# Designing a minibinder against ribonuclease VapC

Target, ribonuclease VapC (possibly a single domain of it): MGIVIDTDILIDLLRNKEYAVSKIKGLEKNEELATTDINAFELYFGAYNSRDKEKNIASTKGLLKTMTLLHTQEESMETAGRIFAQRRAKGKMIEIRDLLIAAIALQNGCKLITNNRNHFEGIEGLSICDGYN

Starting binder, 63 residues in four helices: MKLSKESKILLKLVMEEMVEKGGKDFNKSYFADDEEEAEESYEKAKKNEEETLEKVQKLLDEE

Co-folded model of the target and the binder:
């Protein structure tokens, strides 16, 4: 299937961080690299508000062209609602971004790689790959 | 690729969450290289939320 790359790792890739490049090259051998429109939004949001806006937007476009961009669908929203209800019932907070990224990954049968495993723990069916931190 | 209406609504919520979390650490982790740049980026994003949302959504539509 595929693996969704979380934003913090995407930023490290854009900055050519050795650990991120090495980790992702290793995964690419066996996994289709993906990310979501939520992650892409976060990258562009940061780039648009940065000092070197045009350069960072161009770099972001270049990176995103190397992977599959998964987008929110109706089924993703149903899954997000289910996760939210489960978390609320247990008194656990979840950020909107985490909720949506997890829902999109689940609906597309993708694993998720992130340096923030704790944000996604306990989400049924979500396969989490640790990053490098 | 063209964003659906539903996706645009959700991205607005994500943006509002990003801005509410705000501060130098958020902006530094994305593109800022120092504390001054992080503060500048954060204040710019907070001041111009609607413009930022519109421009970024347009960029995503070009994907």
């Amino acid at each position: 299937m595929g693996i969704v790359i979380d934003t913090d790792i995407l930023i490290d890739l854009l900055r050519n961080k050795e650990y991120a490049v090495s980790k992702i090259k290793g995964l690419e051998k066996n996994e289709e690299l993906a990310t979501t429109d939520i992650n892409a939004f976060e990258l562009y949001f940061g780039a648009y508000n940065s000092r070197d806006k045009e350069k960072n937007i161009a770099s972001t476009k270049g990176l995103l062209k190397t992977m599959t961009l998964l987008h929110t669908q109706e089924e993703s929203m149903e899954t997000a609602g289910r996760i939210f209800a489960q978390r609320r019932a247990k008194g656990k907070m979840i950020e909107i971004r985490d909720l949506l990224i997890a829902a999109i990954a689940l609906q597309n049968g993708c694993k998720l790689i992130t340096n923030n495993r704790n944000h996604f723990e306990g989400i049924e069916g979500l396969s989490i790959c640790d990053g490098y931190n | 690729m063209k964003l659906s209406k539903e996706s645009k609504i959700l991205l607005k919520l994500v943006m509002e969450e990003m801005v509410e979390k705000g501060g130098k650490d958020f902006n530094k982790s994305y593109f800022a290289d120092d504390e001054e740049e992080a503060e500048e980026s954060y204040e710019k994003a907070k001041k111009n939320e609607e413009e930022t949302l519109e421009k970024v959504q347009k960029l995503l539509d070009e994907e």

The site centred on a target helix carrying the aromatic residues F41, Y44, F45 and Y48. On one side lay the target's M77, L100 and E95–R97; on the other, its I11, R15 and the polar stretch N49–R51.

All structures and binding outcomes here were computed, and none was measured. Each step edited the template, meaning the best design so far, and was compared with it.

## Step 1: F26K, E37D, A45S

For this binder, F26K, E37D and A45S were predicted to hinder binding severely. In the template, F26 and A45 both rested against target F45, while E37 lay against target R51. Adding a charge and a hydroxyl beside an aromatic ring may have spoiled the nonpolar packing, but the variant gave no reliable bound structure in which to check.

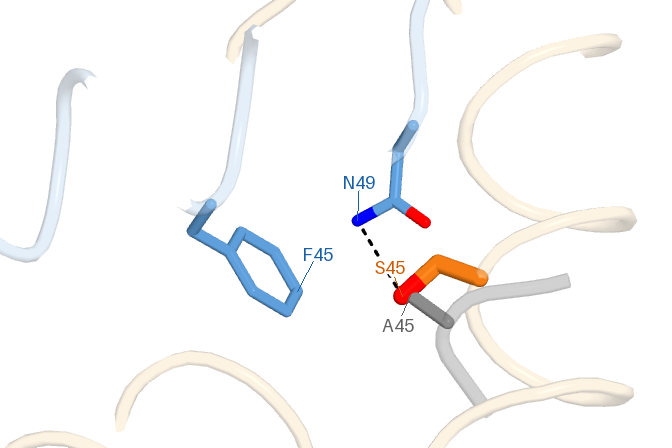
A45S beside target F45 and N49, with the old side chain in gray, the new one in orange and target residues in blue. Dashes in these pictures mark polar contacts in a single prediction; a bond that most other predictions lack is treated as absent in the text.

## Step 2: M1F, L10I, M15V

Carrying M1F, L10I and M15V, the binder was expected to bind much less readily. M1 had touched target H71, while in helix 1, L10 had met target M77 and L100, and M15 target F41 and F45. Isoleucine and valine branch at the β-carbon, which limits their reach and suits helices less well. That may have mattered, although the new contacts could not be placed.

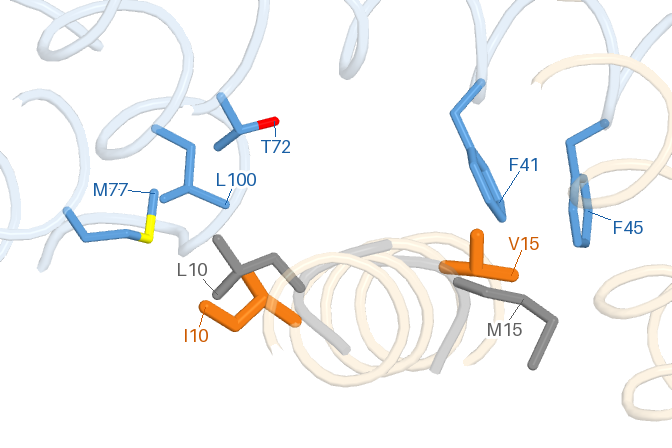
L10I and M15V with target F41, F45, M77 and L100.

## Step 3: A45L, V56I

Following A45L and V56I, the modelled complex showed greatly impaired binding. L45, in helix 3, still touched target F45 and N49, but I56, in helix 4, lost valine's contact with target Y48. Binder L59, L60 and E62 also let go of target I57, A40 and K61, respectively. The added bulk probably displaced helix 4, outweighing a new contact between binder V14 and target F41.

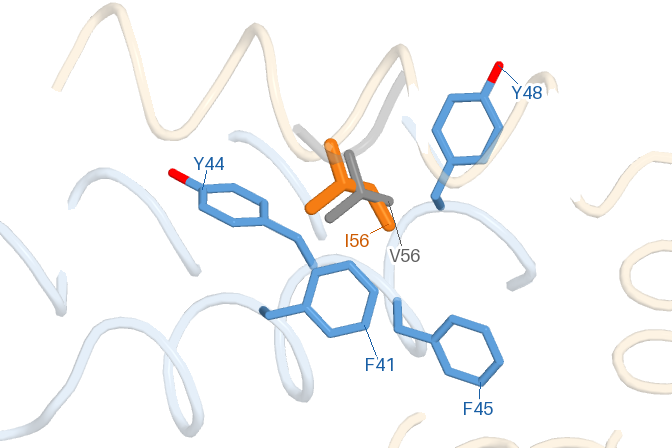
V56I among target F41, Y44, F45 and Y48.

## Step 4: Y30Q, D34E, E63D

With Y30Q, D34E and E63D, predicted engagement with the target was badly impaired, and the binder had no convincing placement. Y30, in helix 2, had lain across target T7, I11, E42 and G46, a surface that glutamine would probably cover less well. Terminal E63 had hydrogen-bonded to target Y44, whereas loop residue D34 had no steady partner.

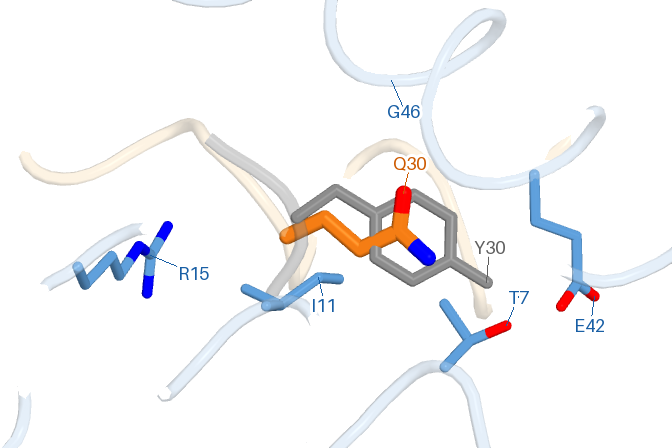
Y30Q near target T7, I11, E42 and G46.

## Step 5: E17K, L59E

E17K and L59E were computed to hinder binding sharply, leaving the bound arrangement uncertain. Binder E17 sat close to target E95, so reversing its charge might seem attractive. However, it also hydrogen-bonded to the backbone of target I96 and R97, and lysine cannot accept such bonds. L59E, meanwhile, put a charge where leucine had packed against target Y44 and I57. Either could have been costly.

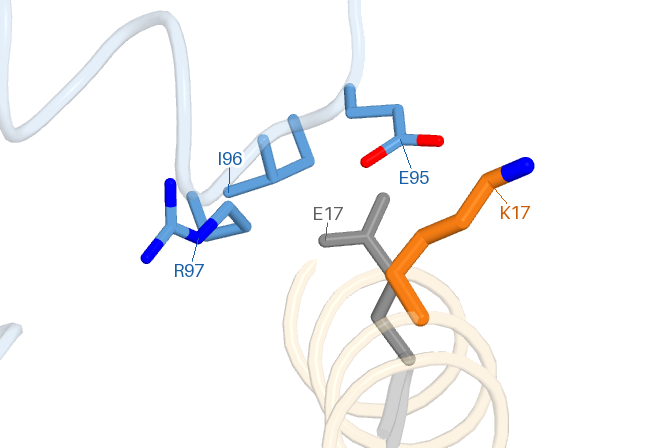
E17K beside target E95, I96 and R97.

## Step 6: E17I, F31L, K55F

Given E17I, F31L and K55F, the binder was predicted to bind far less readily. Isoleucine could not supply E17's side-chain hydrogen bonds, and leucine offered less surface than F31, which had nestled in helix 2 against target I11, L14, G46, A47 and N56. Whether F55 could stack on target Y48, where K55 had rested, remained unknown without a dependable complex.

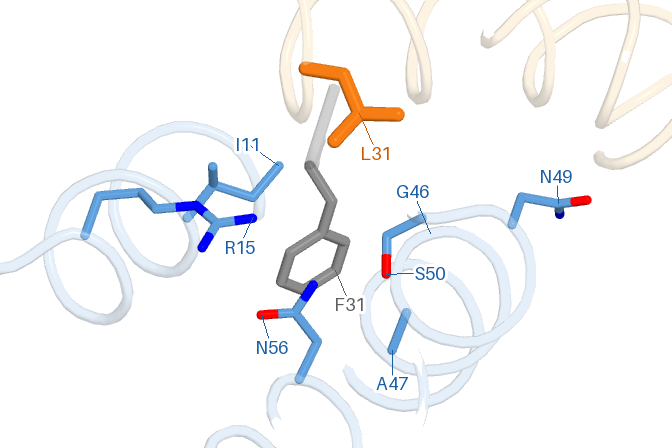
F31L with target I11, G46, A47 and N56.

## Step 7: L59V, L60I

After L59V and L60I, predicted binding fell steeply, and no trustworthy complex emerged. Both leucines, in helix 4, had touched target Y44, with L59 also reaching target I57, and L60 target A40 and F41. The replacements were still hydrophobic, so side-chain shape or helix stability was the likelier problem.

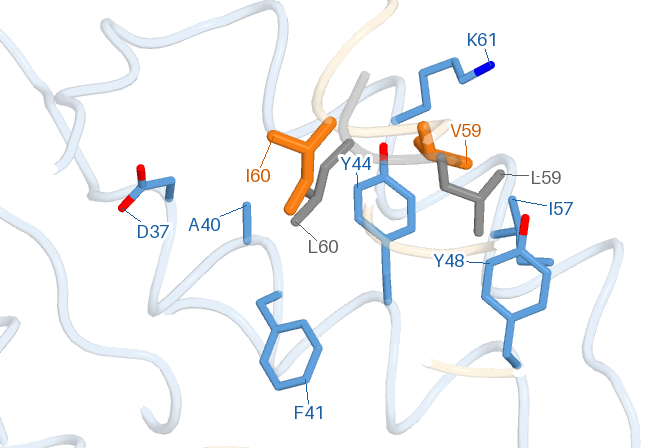
L59V and L60I facing target A40, F41, Y44 and I57.

## Step 8: F31Y, T52Y, K55Y

With F31Y, T52Y and K55Y, the binder's engagement was expected to be greatly impaired. Binder T52 had fitted against target F45 and Y48, with K55 also on Y48, so two new rings may have crowded that spot. F31Y added a hydroxyl to a closely packed ring. These remained guesses, since the variant could not be positioned with confidence.

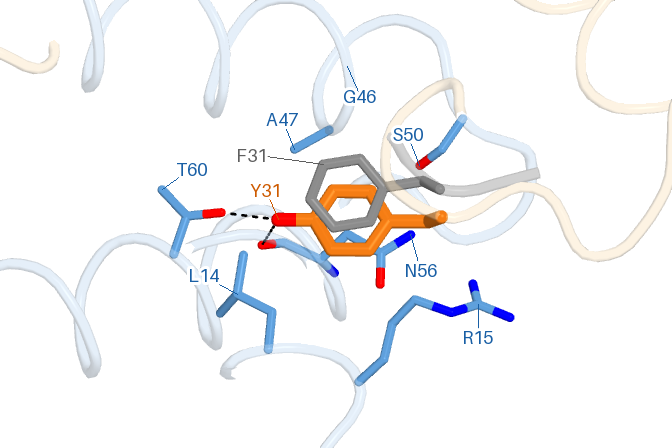
F31Y near target L14, G46, A47 and N56.

## Step 9: E17I, K21W, S29M

For this binder, E17I, K21W and S29M were predicted to be a major hindrance. Binder K21 had formed a salt bridge with target E95, and S29 had only grazed target I11. No credible bound model resulted, but replacing both E17 and K21 with hydrophobic residues plausibly stripped helix 1 of its polar hold on target E95–R97.

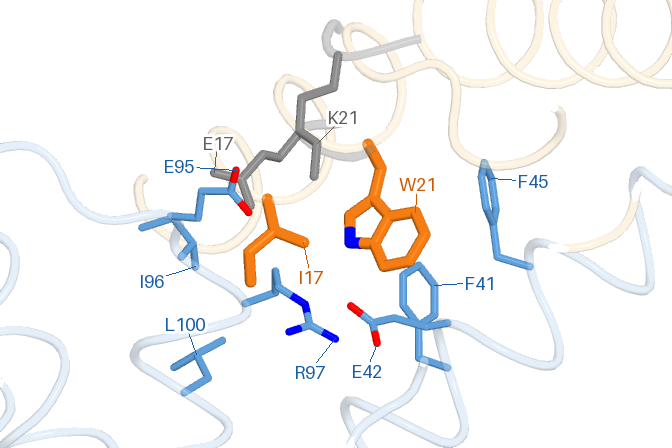
E17I and K21W beside target E95, I96 and R97.

## Step 10: L10Y, V19T, E51R

Bearing L10Y, V19T and E51R, the binder was computed to bind much more weakly, with its position unresolved. Tyrosine may have been too large for L10's place against target M77 and L100. Threonine brought a hydroxyl to V19's contact with target F45, and arginine could not accept a hydrogen bond from target Y48 as E51 could.

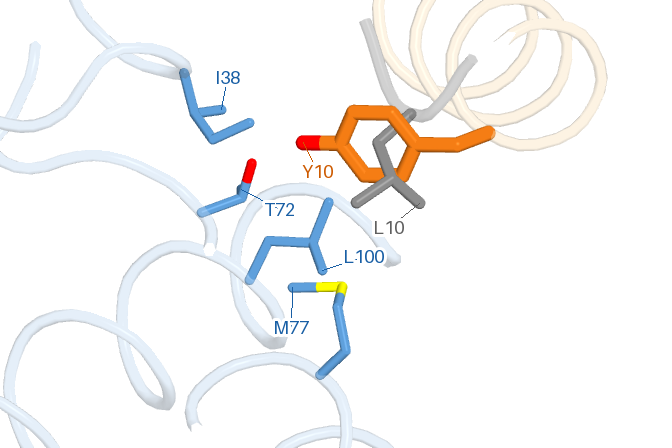
L10Y with target I38, T72, M77 and L100.

## Step 11: F31W, E36F

Following F31W and E36F, modelled binding was severely impaired, again without a reliable structure. Binder E36, in helix 3, had hardly touched target R51, making F31's snug site the more natural suspect. Leucine, tyrosine and tryptophan there had all accompanied large predicted losses, suggesting a shape requirement, though none was tried alone.

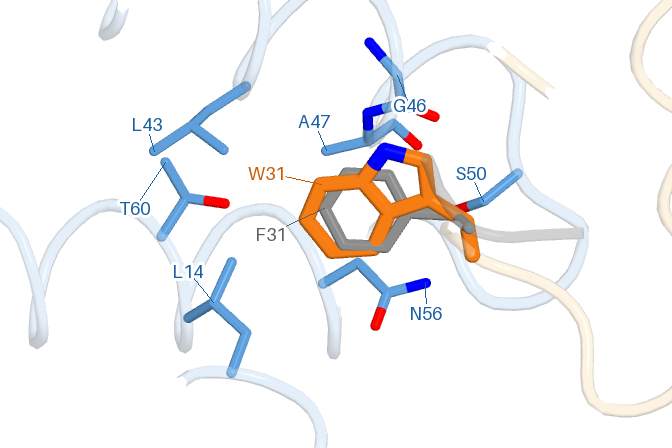
F31W near target L14, G46, A47 and N56.

## Step 12: S7Q

With S7Q, engagement with the target was predicted to be enhanced. Serine, in helix 1, had only brushed target D37 and T72, whereas glutamine hydrogen-bonded to the T72 backbone. Its longer reach probably made that bond easier to form, although binder L11 lost touch with target I38. This single edit could take the credit, and it entered the template.

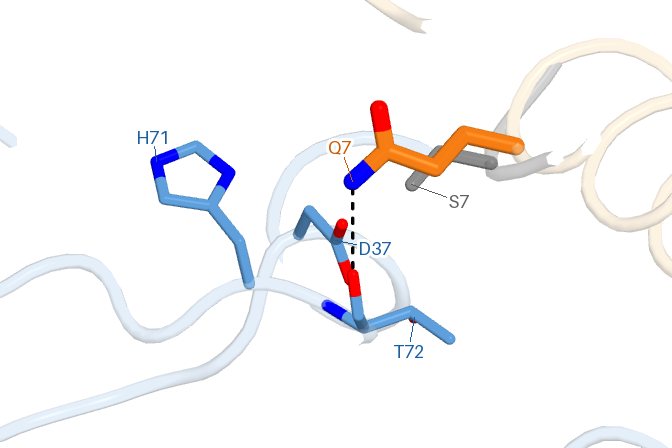
S7Q beside target D37, H71 and T72.

## Step 13: V19I, S41A, E63L

V19I, S41A and E63L together were predicted to help binding. L63 gave up glutamate's hydrogen bond to target Y44 but packed against target Y44, L69 and, newly, L64, a nonpolar patch well suited to leucine. I19 stayed on target F45, and A41 exchanged a hydrogen bond to the backbone of target N49 for simple packing.

Elsewhere, binder L11 regained target I38 and F26 left target F45. Better hydrophobic coverage was a plausible explanation, and all three edits were carried forward.

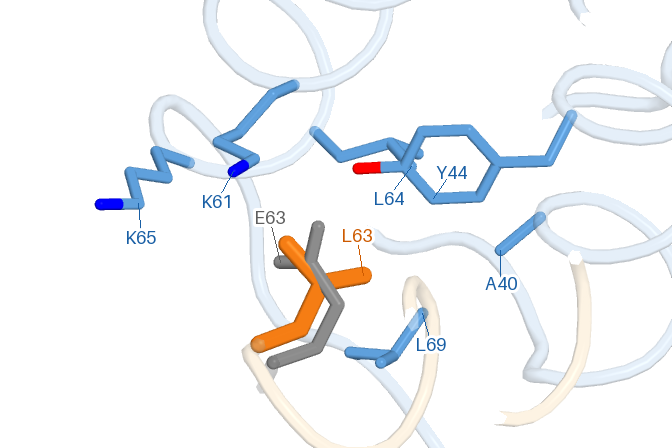
E63L with target Y44, L64 and L69.

## Step 14: Q7S, V56I, L59I

Carrying Q7S, V56I and L59I, the binder was expected to bind far less readily. Serine kept the bond to target T72 this time, so that bond did not strictly require glutamine. I56 added a contact with target F45, while I59 traded target I57 for Y48. Binder E51 lost its hydrogen bond to target Y48, and L63 left target Y44. As in step 3, a variant containing V56I seemed to unsettle helix 4, and the template stayed unchanged.

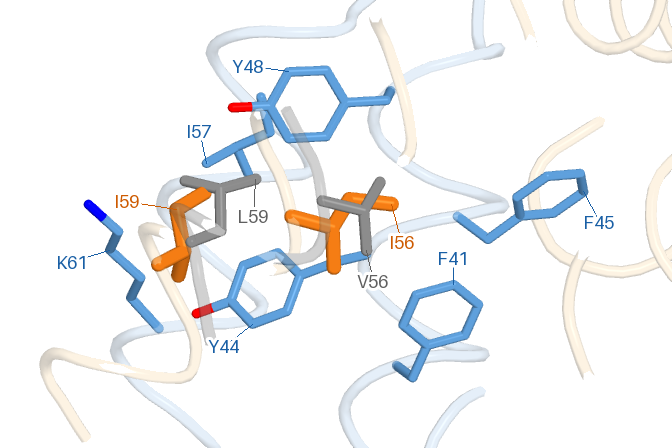
V56I and L59I against target F41, Y44, F45, Y48 and I57.

## Step 15: M18I, N27F, K55E

Following M18I, N27F and K55E, the computed complex showed improved binding. N27, in helix 2, had lacked a steady partner, but phenylalanine packed against target F45, G46 and N49, and neighbouring binder F26 returned to target F45. I18 kept target F45 while giving up F41 and E42, and E55 rested on target Y48 as lysine had.

Binder K21 lost its salt bridge to target E95, and L11 again left target I38. The new aromatic packing may have more than compensated, though it was not isolated. All three edits joined the template.

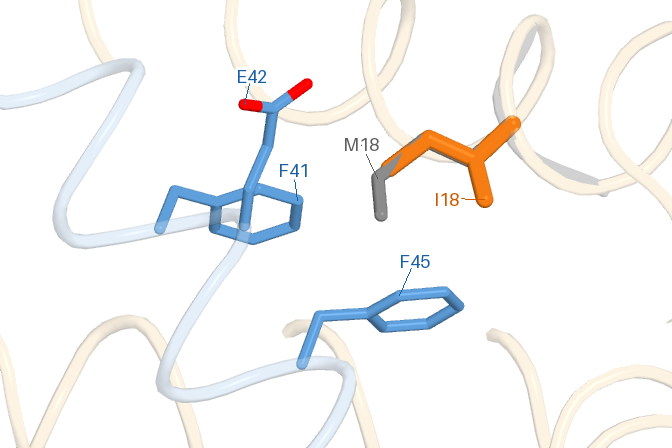
M18I beside target F41, E42 and F45.

## Step 16: E37D, A41I, E55T

With E37D, A41I and E55T, predicted engagement was impaired, and the edits were dropped. In helix 3, D37 gained a salt bridge to target R51, and I41 reached target S50 as well as N49; T55 remained on target Y48. However, binder E40 lost its own bridge to R51, K44 its hydrogen bond to the Y48 backbone, and V56 its packing on Y48. The larger residue at binder position 41 may have nudged its neighbours out of place.

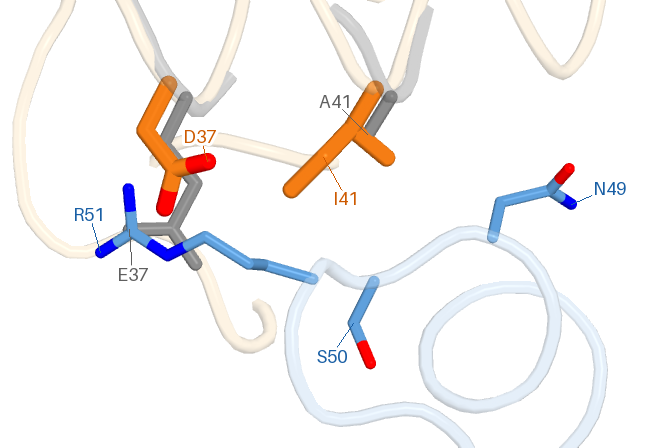
A41I and E37D with target N49, S50 and R51.

## Step 17: G22Q, E40R

For this binder, G22Q and E40R were predicted to help binding, and both were kept. R40 replaced a salt bridge to target R51 with packing between like charges, while Q22, unlike the glycine before it, lightly touched target E95 and R97. Binder Y30 and E37 gained hydrogen bonds to the backbones of target A47 and R51, respectively, but V14, F27 and F31 lost target F41, G46 and L14.

These contacts did not clearly explain the gain. Arginines can stack despite their charge, and replacing glycine may have steadied helix 1.

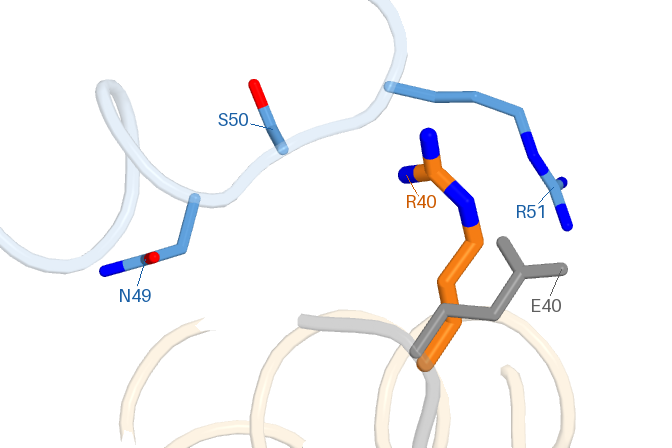
E40R beside target N49, S50 and R51.

## The resulting design

The best design combined S7Q, M18I, V19I, G22Q, N27F, E40R, S41A, K55E and E63L. It was predicted to bind far better than the starting binder, with a confidently modelled interface.

Its sequence: MKLSKEQKILLKLVMEEIIEKQGKDFFKSYFADDEEEAERAYEKAKKNEEETLEEVQKLLDEL

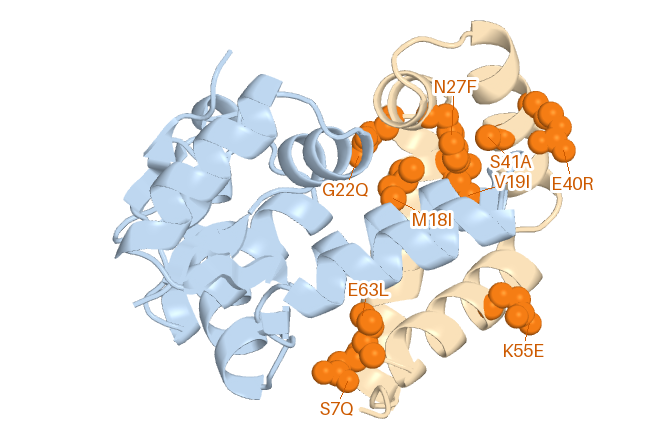
The whole final complex, with the target in pale blue, the binder in pale orange and side chains that differ from the start as orange spheres.

## What the target wants from a binder

The predictions favored broad, closely fitted nonpolar coverage of the target's aromatic helix. Binder M15, I18, I19, F26, F27 and A45 surrounded target F45, while L11 and L53 met target F41. Along helix 4, small T52 and V56, followed by L59 and L60, fitted the target's aromatic rings. At the edges, leucines at binder positions 10 and 63 covered hydrophobic patches, and Y30 and F31 supplied aromatic surface.

Around this core, the models favored polar side chains able to hydrogen-bond: binder Q7, E17 and E37 to the target backbone, and E51 to target Y48. Salt bridges were a poorer guide, since those to target E95 and R51 disappeared in steps predicted to improve binding.

The predictions argued against enlarging binder A41, A45 or V56, placing β-branched residues at binder positions 10, 15, 59 or 60, making the nonpolar contacts polar, and replacing binder E17, Y30 or F31. Because those edits all came in combinations, each warning remained provisional.